# Mutating a minibinder against a STAS domain-containing protein

The target was a STAS domain-containing protein from a Solirubrobacterales bacterium.

Target sequence: MSLADVQITLVPNAVIARVTGEVDMSNAEDVGATVIKATPTEAQGVVLDLSGVEYLDSAGIYVIYGMRSSLQARGQTLILVIPPASPVHDSLRLAGAERPGEVAEAVDEAVAIFDSAPPPGA

Starting binder sequence: NPPRPGLTVTLNKIKEDPNNLKFAVKAEDDEGSLEQVVEFPVRETTDDDVRETVKEALGEFLGDGPEEVKLLEDAAEIIIFALEQIRAQ

Here is the predicted structure of the unmutated complex.
Amino acid sequence: MSLADVQITLVPNAVIARVTGEVDMSNAEDVGATVIKATPTEAQGVVLDLSGVEYLDSAGIYVIYGMRSSLQARGQTLILVIPPASPVHDSLRLAGAERPGEVAEAVDEAVAIFDSAPPPGA
Amino acid sequence: NPPRPGLTVTLNKIKEDPNNLKFAVKAEDDEGSLEQVVEFPVRETTDDDVRETVKEALGEFLGDGPEEVKLLEDAAEIIIFALEQIRAQ
């Protein structure tokens, strides 16, 4: 229920949250709260790295929607990292959690989006 | 004042129980890194103790630029939140 299963990496303009293991009803809200709390309001957003996640149920997907909504309300972007071979790739795709331009296959790709781009729509 | 490409601070929780919280904290840029292990007795540690411990662990590597100070402060706030969660259990 604490900071378990989430590694936080801070960069000057974003947060990278790497989640490992299994995300379900027992821990999903704590994972979401940890990531949101770790994100400064002036950051461009969050890279949520799901490459280490081996199981993700509907509670986990609901929390991802909640994180995106919370960040969007603050003008911040959630980028998901989902490698093609990830066991959770198809379930996130079918649930519609992927947004064009907000999914990457690797953390370096996601970070590059924040480092190089002016705000989208500028 | 050269730019510090690759500048990051990483927090990796090593151990947690009701009495103790232990992190590996790492500061890194493209030219080097420093990793330290920090421990916090849950009941005795104040918010200011966390800020001081993180500053002692990483402050000389990071230095006193505004981005570096902010990363240090943000890292401390994450640990403070983790302690609060343990105490609430």

All structures and binding outcomes described here were computed, and none was measured.

## Trial 1: Leu7Tyr + Leu71Lys + Ile78Thr

Leu7Tyr + Leu71Lys + Ile78Thr was expected to reduce affinity sharply relative to the starting design. On the binder's second helix, Leu71 had rested against target Leu10 and Val11, and Ile78 against target Ile8, Leu10 and Ala38; loop residue Leu7 only grazed the target. The variant had no reliable binding pose, plausibly because charged and polar side chains suited this hydrophobic surface poorly.

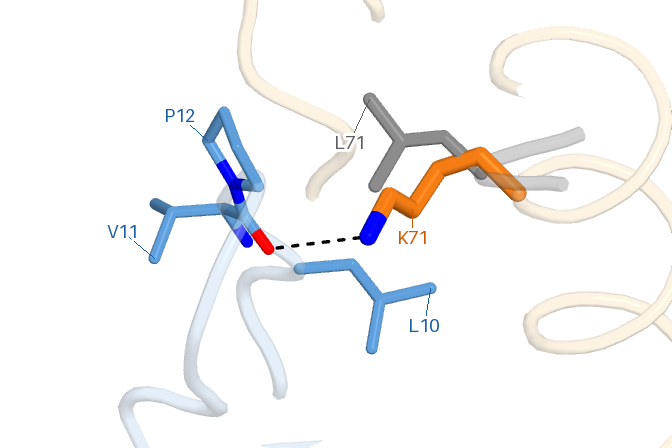
Leu71Lys near target Leu10, Val11 and Pro12, with the old side chain gray, the new one orange and target residues blue. Here and below, any dashes link polar atoms that lie close in one sampled model; the description keeps to bonds found in a majority of the models.

## Trial 2: Lys70Gln

Lys70Gln left predicted affinity about the same. Binder Lys70, on the second helix, had formed a salt bridge with Glu42 in a target loop, whereas neutral glutamine made no lasting contact. The bridge appeared dispensable in this setting, and the starting design was retained.

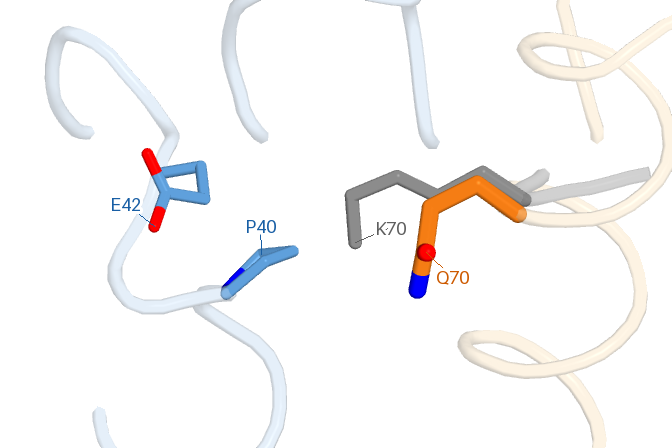
Lys70Gln beside target Pro40 and Glu42.

## Trial 3: Val9Tyr

With Val9Tyr, a large drop in affinity was expected. Val9, in the binder's first strand, had shared a backbone hydrogen bond with target Leu10, and no dependable pose emerged after the mutation. Tyrosine has the same backbone groups, so its bulky ring probably disturbed the packing that aligned the strands.

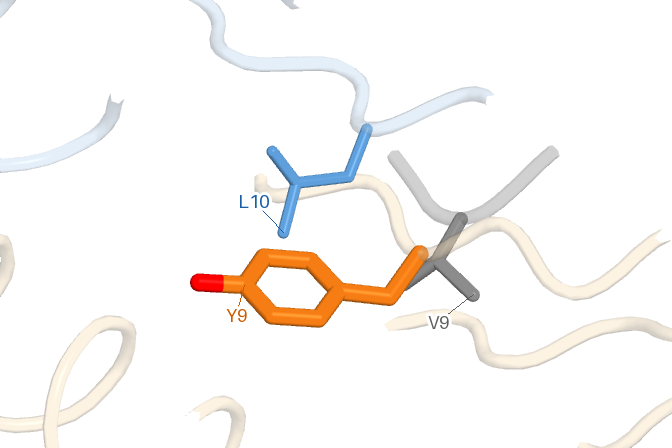
Val9Tyr beside target Leu10.

## Trial 4: Glu67Ile + Leu71Gln + Ile78Leu

Glu67Ile + Leu71Gln + Ile78Leu was expected to reduce affinity greatly. Along the binder's second helix, Ile67 lost glutamate's contact with target Pro12, Gln71 only brushed the target, and Leu78 exchanged target Leu10 for Lys37. New contacts elsewhere, including binder Asp74 against target Leu10, apparently could not compensate for this looser hydrophobic packing.

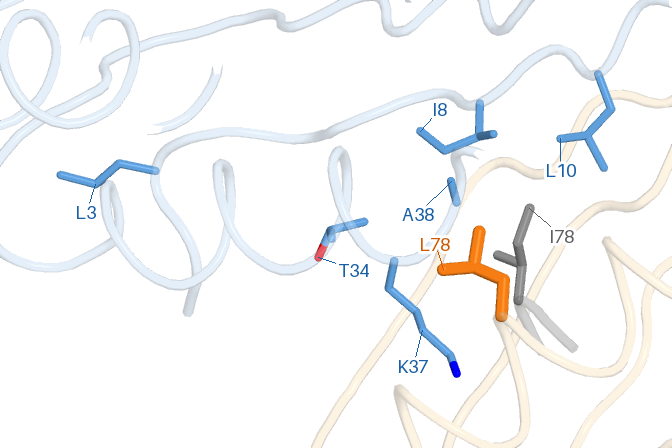
Ile78Leu among target Leu3, Ile8, Leu10, Thr34, Lys37 and Ala38.

## Trial 5: Lys13Ile + Lys70Asn + Ile78Leu

Predicted affinity fell with Lys13Ile + Lys70Asn + Ile78Leu. Binder strand position 13 had no stable target contact before or after. Binder Asn70 gave up the salt bridge to target Glu42, while Leu78 kept target Ile8 and Ala38 but lost Leu10. Leucine's different branching may have fitted poorly, though it was not tested alone.

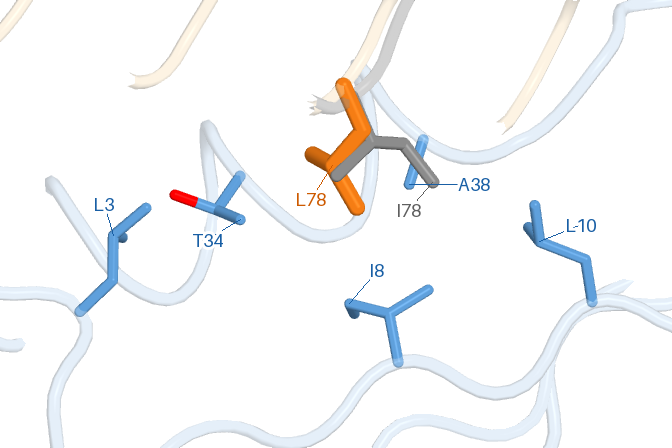
Ile78Leu with target Leu3, Ile8, Leu10, Thr34 and Ala38.

## Trial 6: Ile78Val

Ile78Val was expected to enhance affinity, and the variant became the best design so far. Binder Val78 retained target Ile8 and Ala38 while releasing Leu10. One helical turn away, binder Phe81 added target Ala33 and Thr34 to its contact with Lys37. Removing one carbon while keeping the beta branch may have let the two helices settle together.

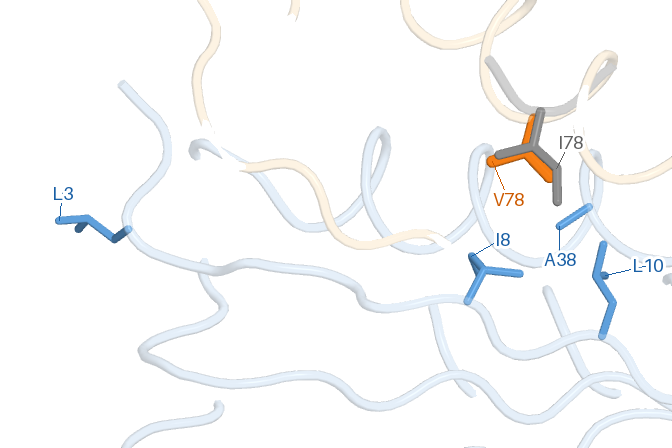
Ile78Val facing target Leu3, Ile8, Leu10 and Ala38.

## Trial 7: Val9Ile + Pro41Asn + Gln85Leu

No appreciable change in affinity was expected from Val9Ile + Pro41Asn + Gln85Leu, which was not kept. Binder Ile9 preserved the backbone bond to target Leu10, consistent with isoleucine's preference for strands. Position 41, in the binder's third strand, still lacked steady target contact, and its helical Leu85 merely skimmed target Asp30 and Thr34.

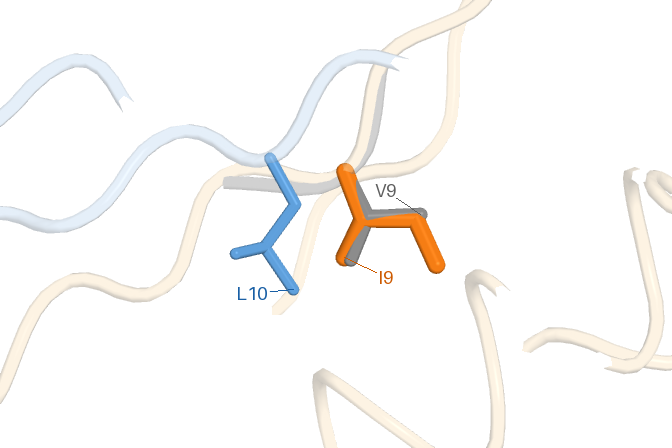
Val9Ile next to target Leu10.

## Trial 8: Lys70Gln

Made in the Val78 design, Lys70Gln was expected to reduce affinity. The binder again lost its salt bridge to target Glu42. The same mutation had been neutral in trial 2, so the charge pair's value seemed to depend on the surrounding design, although the contacts did not reveal why.

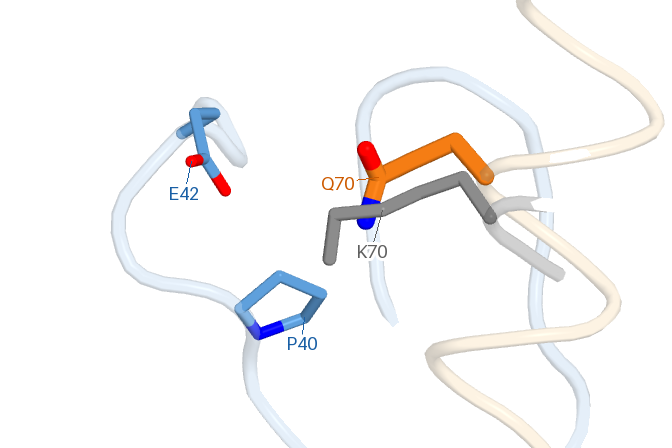
Lys70Gln near target Pro40 and Glu42.

## Trial 9: Leu11Phe + Asn12Asp + Lys70Gln

Leu11Phe + Asn12Asp + Lys70Gln lowered predicted affinity. In the binder's first strand, Phe11 kept the backbone bond to target Ile8 and added packing against Ile8 and Leu10, while position 12 still grazed target Gln7. However, binder Leu71 lost target Val11, and the bridge to target Glu42 broke. Lys70Gln alone had been costly in this design, so the phenylalanine's effect remained unclear.

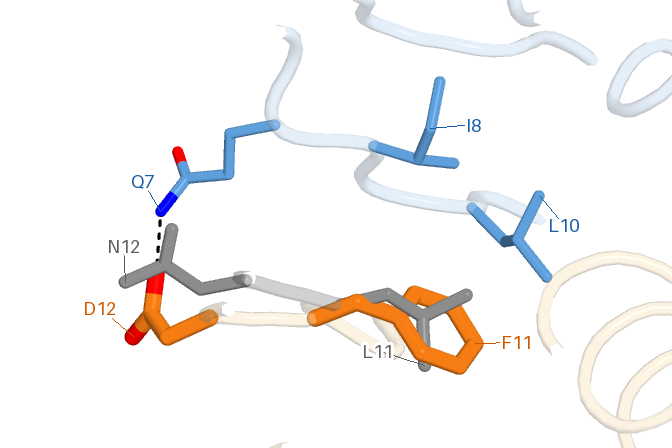
Leu11Phe + Asn12Asp along target Gln7, Ile8 and Leu10.

## Trial 10: Glu16Ala + Glu67Lys + Asp74Tyr

A reduction in affinity was expected for Glu16Ala + Glu67Lys + Asp74Tyr. Binder Tyr74, on the second helix, pressed against target Leu10, Pro40 and Glu42 and hydrogen-bonded to Glu42, where aspartate had made only glancing contact. Meanwhile, binder Lys70 lost its salt bridge, Lys67 loosened from target Pro12, and position 16 stayed uninvolved. The tyrosine may have displaced a useful interaction in making its own.

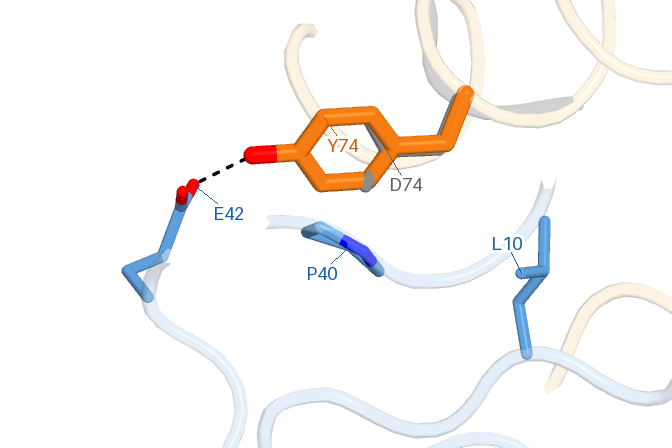
Asp74Tyr among target Leu10, Pro40 and Glu42.

## Trial 11: Leu71Met + Ala75Asp + Phe81Trp

For Leu71Met + Ala75Asp + Phe81Trp, predicted affinity dropped steeply. No trustworthy pose was found after these changes to the binder's second helix, where Leu71 and Phe81 had supplied packing and Ala75 had lightly touched target Leu10. A charge beside that leucine, or a larger ring against the target helix, could have been responsible.

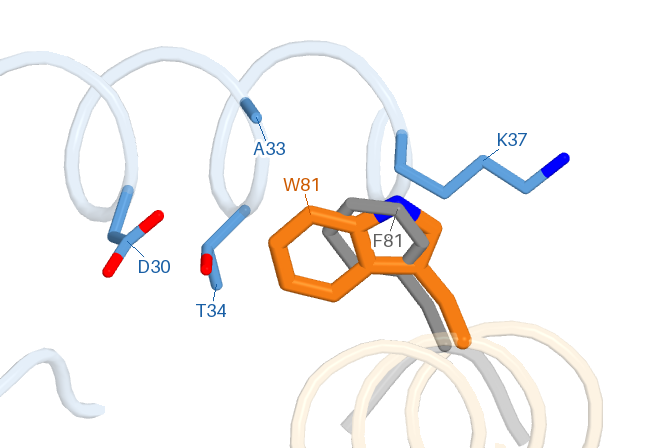
Phe81Trp, laid onto the earlier design's pose, near target Asp30, Ala33, Thr34 and Lys37.

## Trial 12: Asn1Pro + Thr8Ala + Val9Ile

Asn1Pro + Thr8Ala + Val9Ile was expected to enhance affinity, and all three mutations joined Val78 in the best design so far. Binder Ala8 only brushed target Thr9, Leu10 and Val11, whereas threonine had packed against Thr9 and Val11. Binder Ile9 maintained the backbone bond to target Leu10, and the terminal residue still made no steady contact. These contacts did not explain the gain, and no single mutation could be credited.

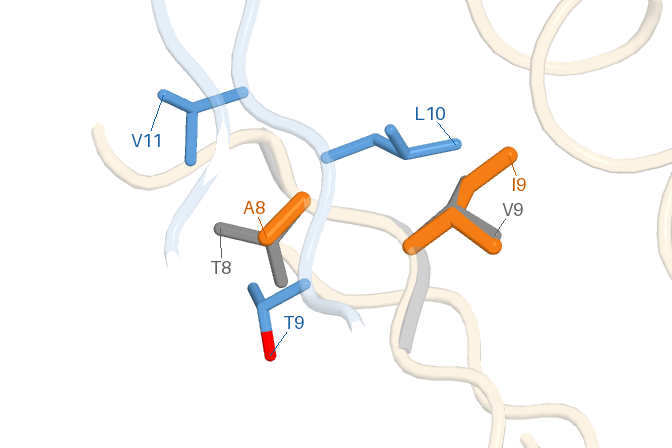
Thr8Ala + Val9Ile opposite target Thr9, Leu10 and Val11.

## Trial 13: Thr10Leu

Thr10Leu was expected to reduce affinity. Binder Thr10, in the first strand, had leaned on target Gln7 and hydrogen-bonded to target Thr9; leucine only packed against Thr9. Its lack of a hydroxyl group probably made it a poorer partner for these polar residues.

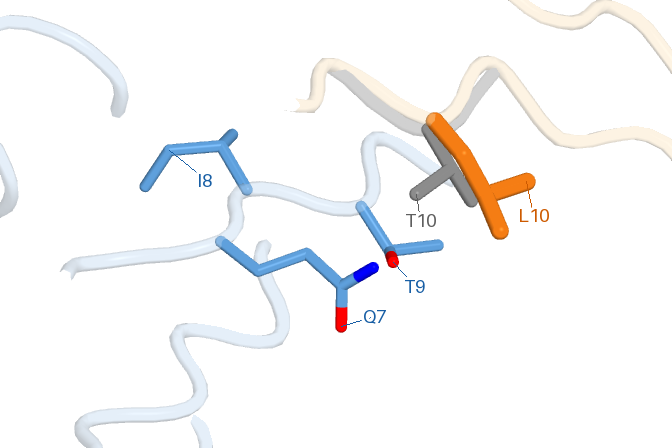
Thr10Leu across from target Gln7, Ile8 and Thr9.

## Trial 14: Leu7Ile + Lys70Met + Leu71Gly

Computed affinity declined with Leu7Ile + Lys70Met + Leu71Gly. Binder position 7 remained peripheral, but Met70 could not bridge to target Glu42, and Gly71 surrendered leucine's packing against target Leu10, Val11 and Pro12. Glycine also tends to destabilize helices. These costs apparently outweighed relief from the close approach of two negative charges, binder Asp74 and target Glu42.

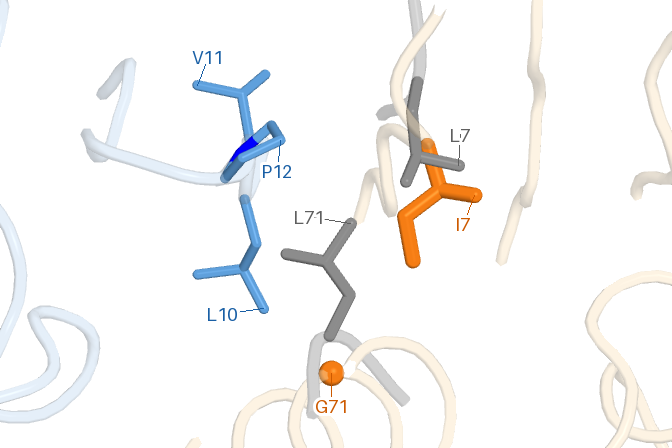
Leu71Gly and Leu7Ile near target Leu10, Val11 and Pro12.

## Trial 15: Ala8Met

Ala8Met was expected to leave affinity essentially unchanged and was not adopted. Binder Met8 lay against target Thr9, which alanine had only grazed. Extra side-chain contact at this strand position seemed to contribute little.

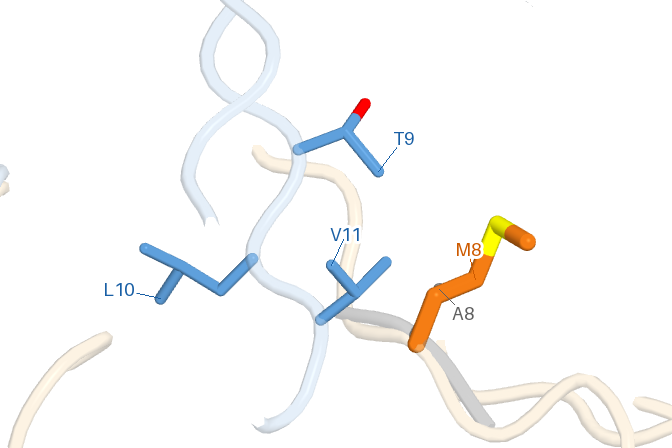
Ala8Met beside target Thr9, Leu10 and Val11.

## Trial 16: Phe81Asn

Predicted affinity held about steady with Phe81Asn, so phenylalanine stayed. Binder Asn81 retained target Lys37 but lost Ala33 and Thr34. The aromatic ring therefore appeared nonessential, which cautions against attributing the gain in trial 6 to its added contacts.

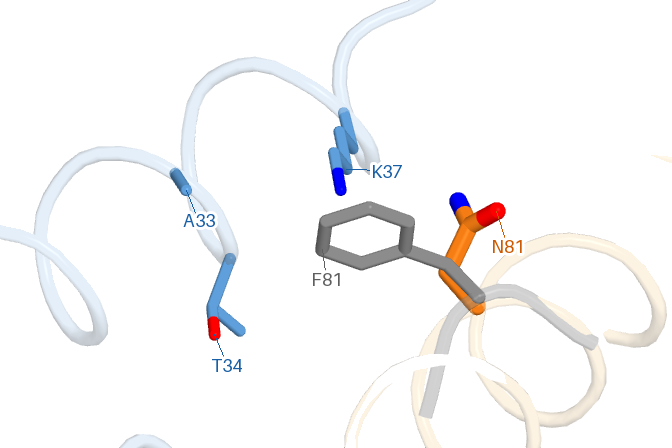
Phe81Asn facing target Ala33, Thr34 and Lys37.

## Trial 17: Leu11Met + Leu71Val + Val78Leu

Leu11Met + Leu71Val + Val78Leu was expected to reduce affinity substantially. Binder Met11 preserved the backbone bond to target Ile8, but the shorter Val71 no longer packed against target Leu10. Binder Leu78 kept target Ile8 and Ala38, while Phe81 lost target Ala33 and Thr34. Shrinking one helix side chain and enlarging another may have shifted the helix unfavorably.

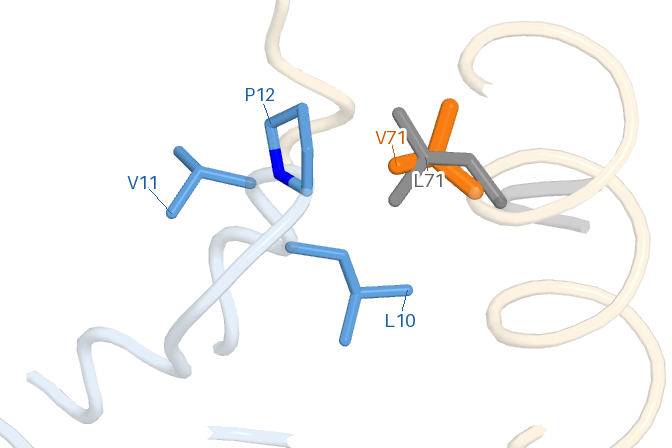
Leu71Val with target Leu10, Val11 and Pro12.

## Trial 18: Ala8Ile + Ile9Tyr + Val78Leu

A severe loss of affinity was expected from Ala8Ile + Ile9Tyr + Val78Leu. No convincing pose remained to preserve binder Ile9's bond to target Leu10 or Val78's packing against target Ile8 and Ala38. Tyrosine at binder position 9 had been similarly disruptive alone, making it the likeliest cause.

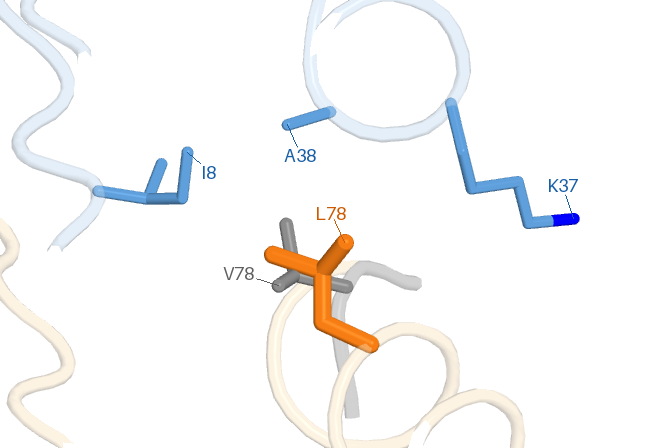
Val78Leu near target Ile8, Lys37 and Ala38.

## Trial 19: Asn12Arg

Asn12Arg made little difference to expected affinity and was not retained. Both side chains at this binder strand position only skimmed target Gln7, suggesting that the added length and charge found no useful partner.

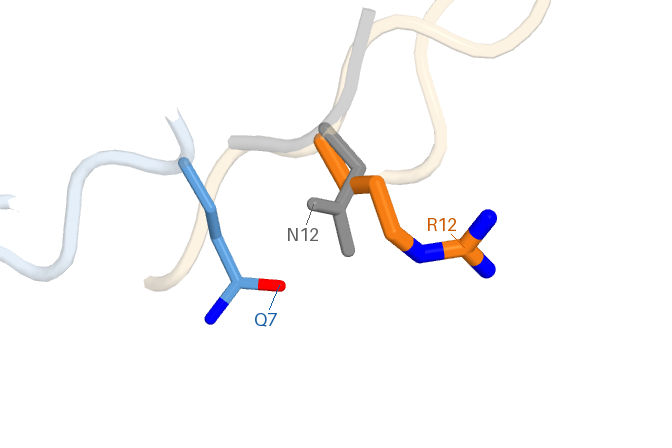
Asn12Arg beside target Gln7.

## The resulting design

The best design overall came from trial 12 and carried Asn1Pro + Thr8Ala + Val9Ile + Ile78Val. Its interface was modelled with confidence, and it was expected to bind far more strongly than the starting design.

Final binder sequence: PPPRPGLAITLNKIKEDPNNLKFAVKAEDDEGSLEQVVEFPVRETTDDDVRETVKEALGEFLGDGPEEVKLLEDAAEVIIFALEQIRAQ

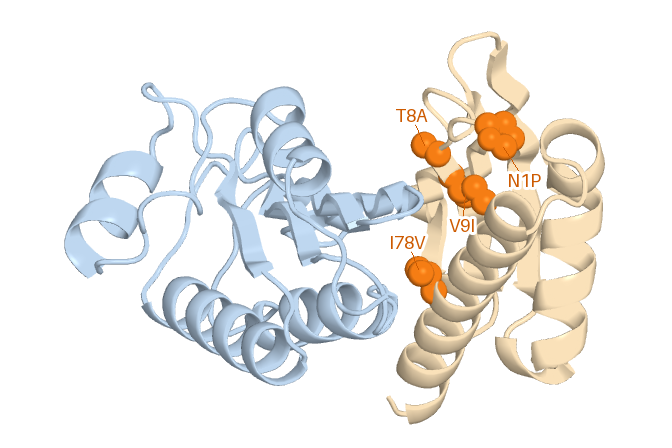
The whole final complex, with the target pale blue, the binder pale orange and side chains that differ from the start as orange spheres.

## What this target wants from a binder

The predictions favored a binder strand paired with the target's strand, through backbone bonds from binder positions 9 and 11 to target Leu10 and Ile8. Position 9 suited beta-branched valine or isoleucine, and position 10 suited threonine, whose hydroxyl could bond with target Thr9. Binder positions 8 and 12 were more permissive.

On the binder's second helix, they favored leucine at 71 against target Leu10, Val11 and Pro12, and compact valine at 78 against target Ile8 and Ala38. Lysine at 70 was worth keeping opposite target Glu42 once Val78 was present. Glu67 and Phe81 added packing, although position 81 tolerated asparagine.

The clearest changes to avoid were tyrosine at binder position 9 and leucine at 10. Every replacement of Leu71, and every leucine at 78, also accompanied lower predicted affinity, but always alongside other mutations. Overall, the predictions favored preserving strand pairing and a snug hydrophobic fit over simply adding contacts.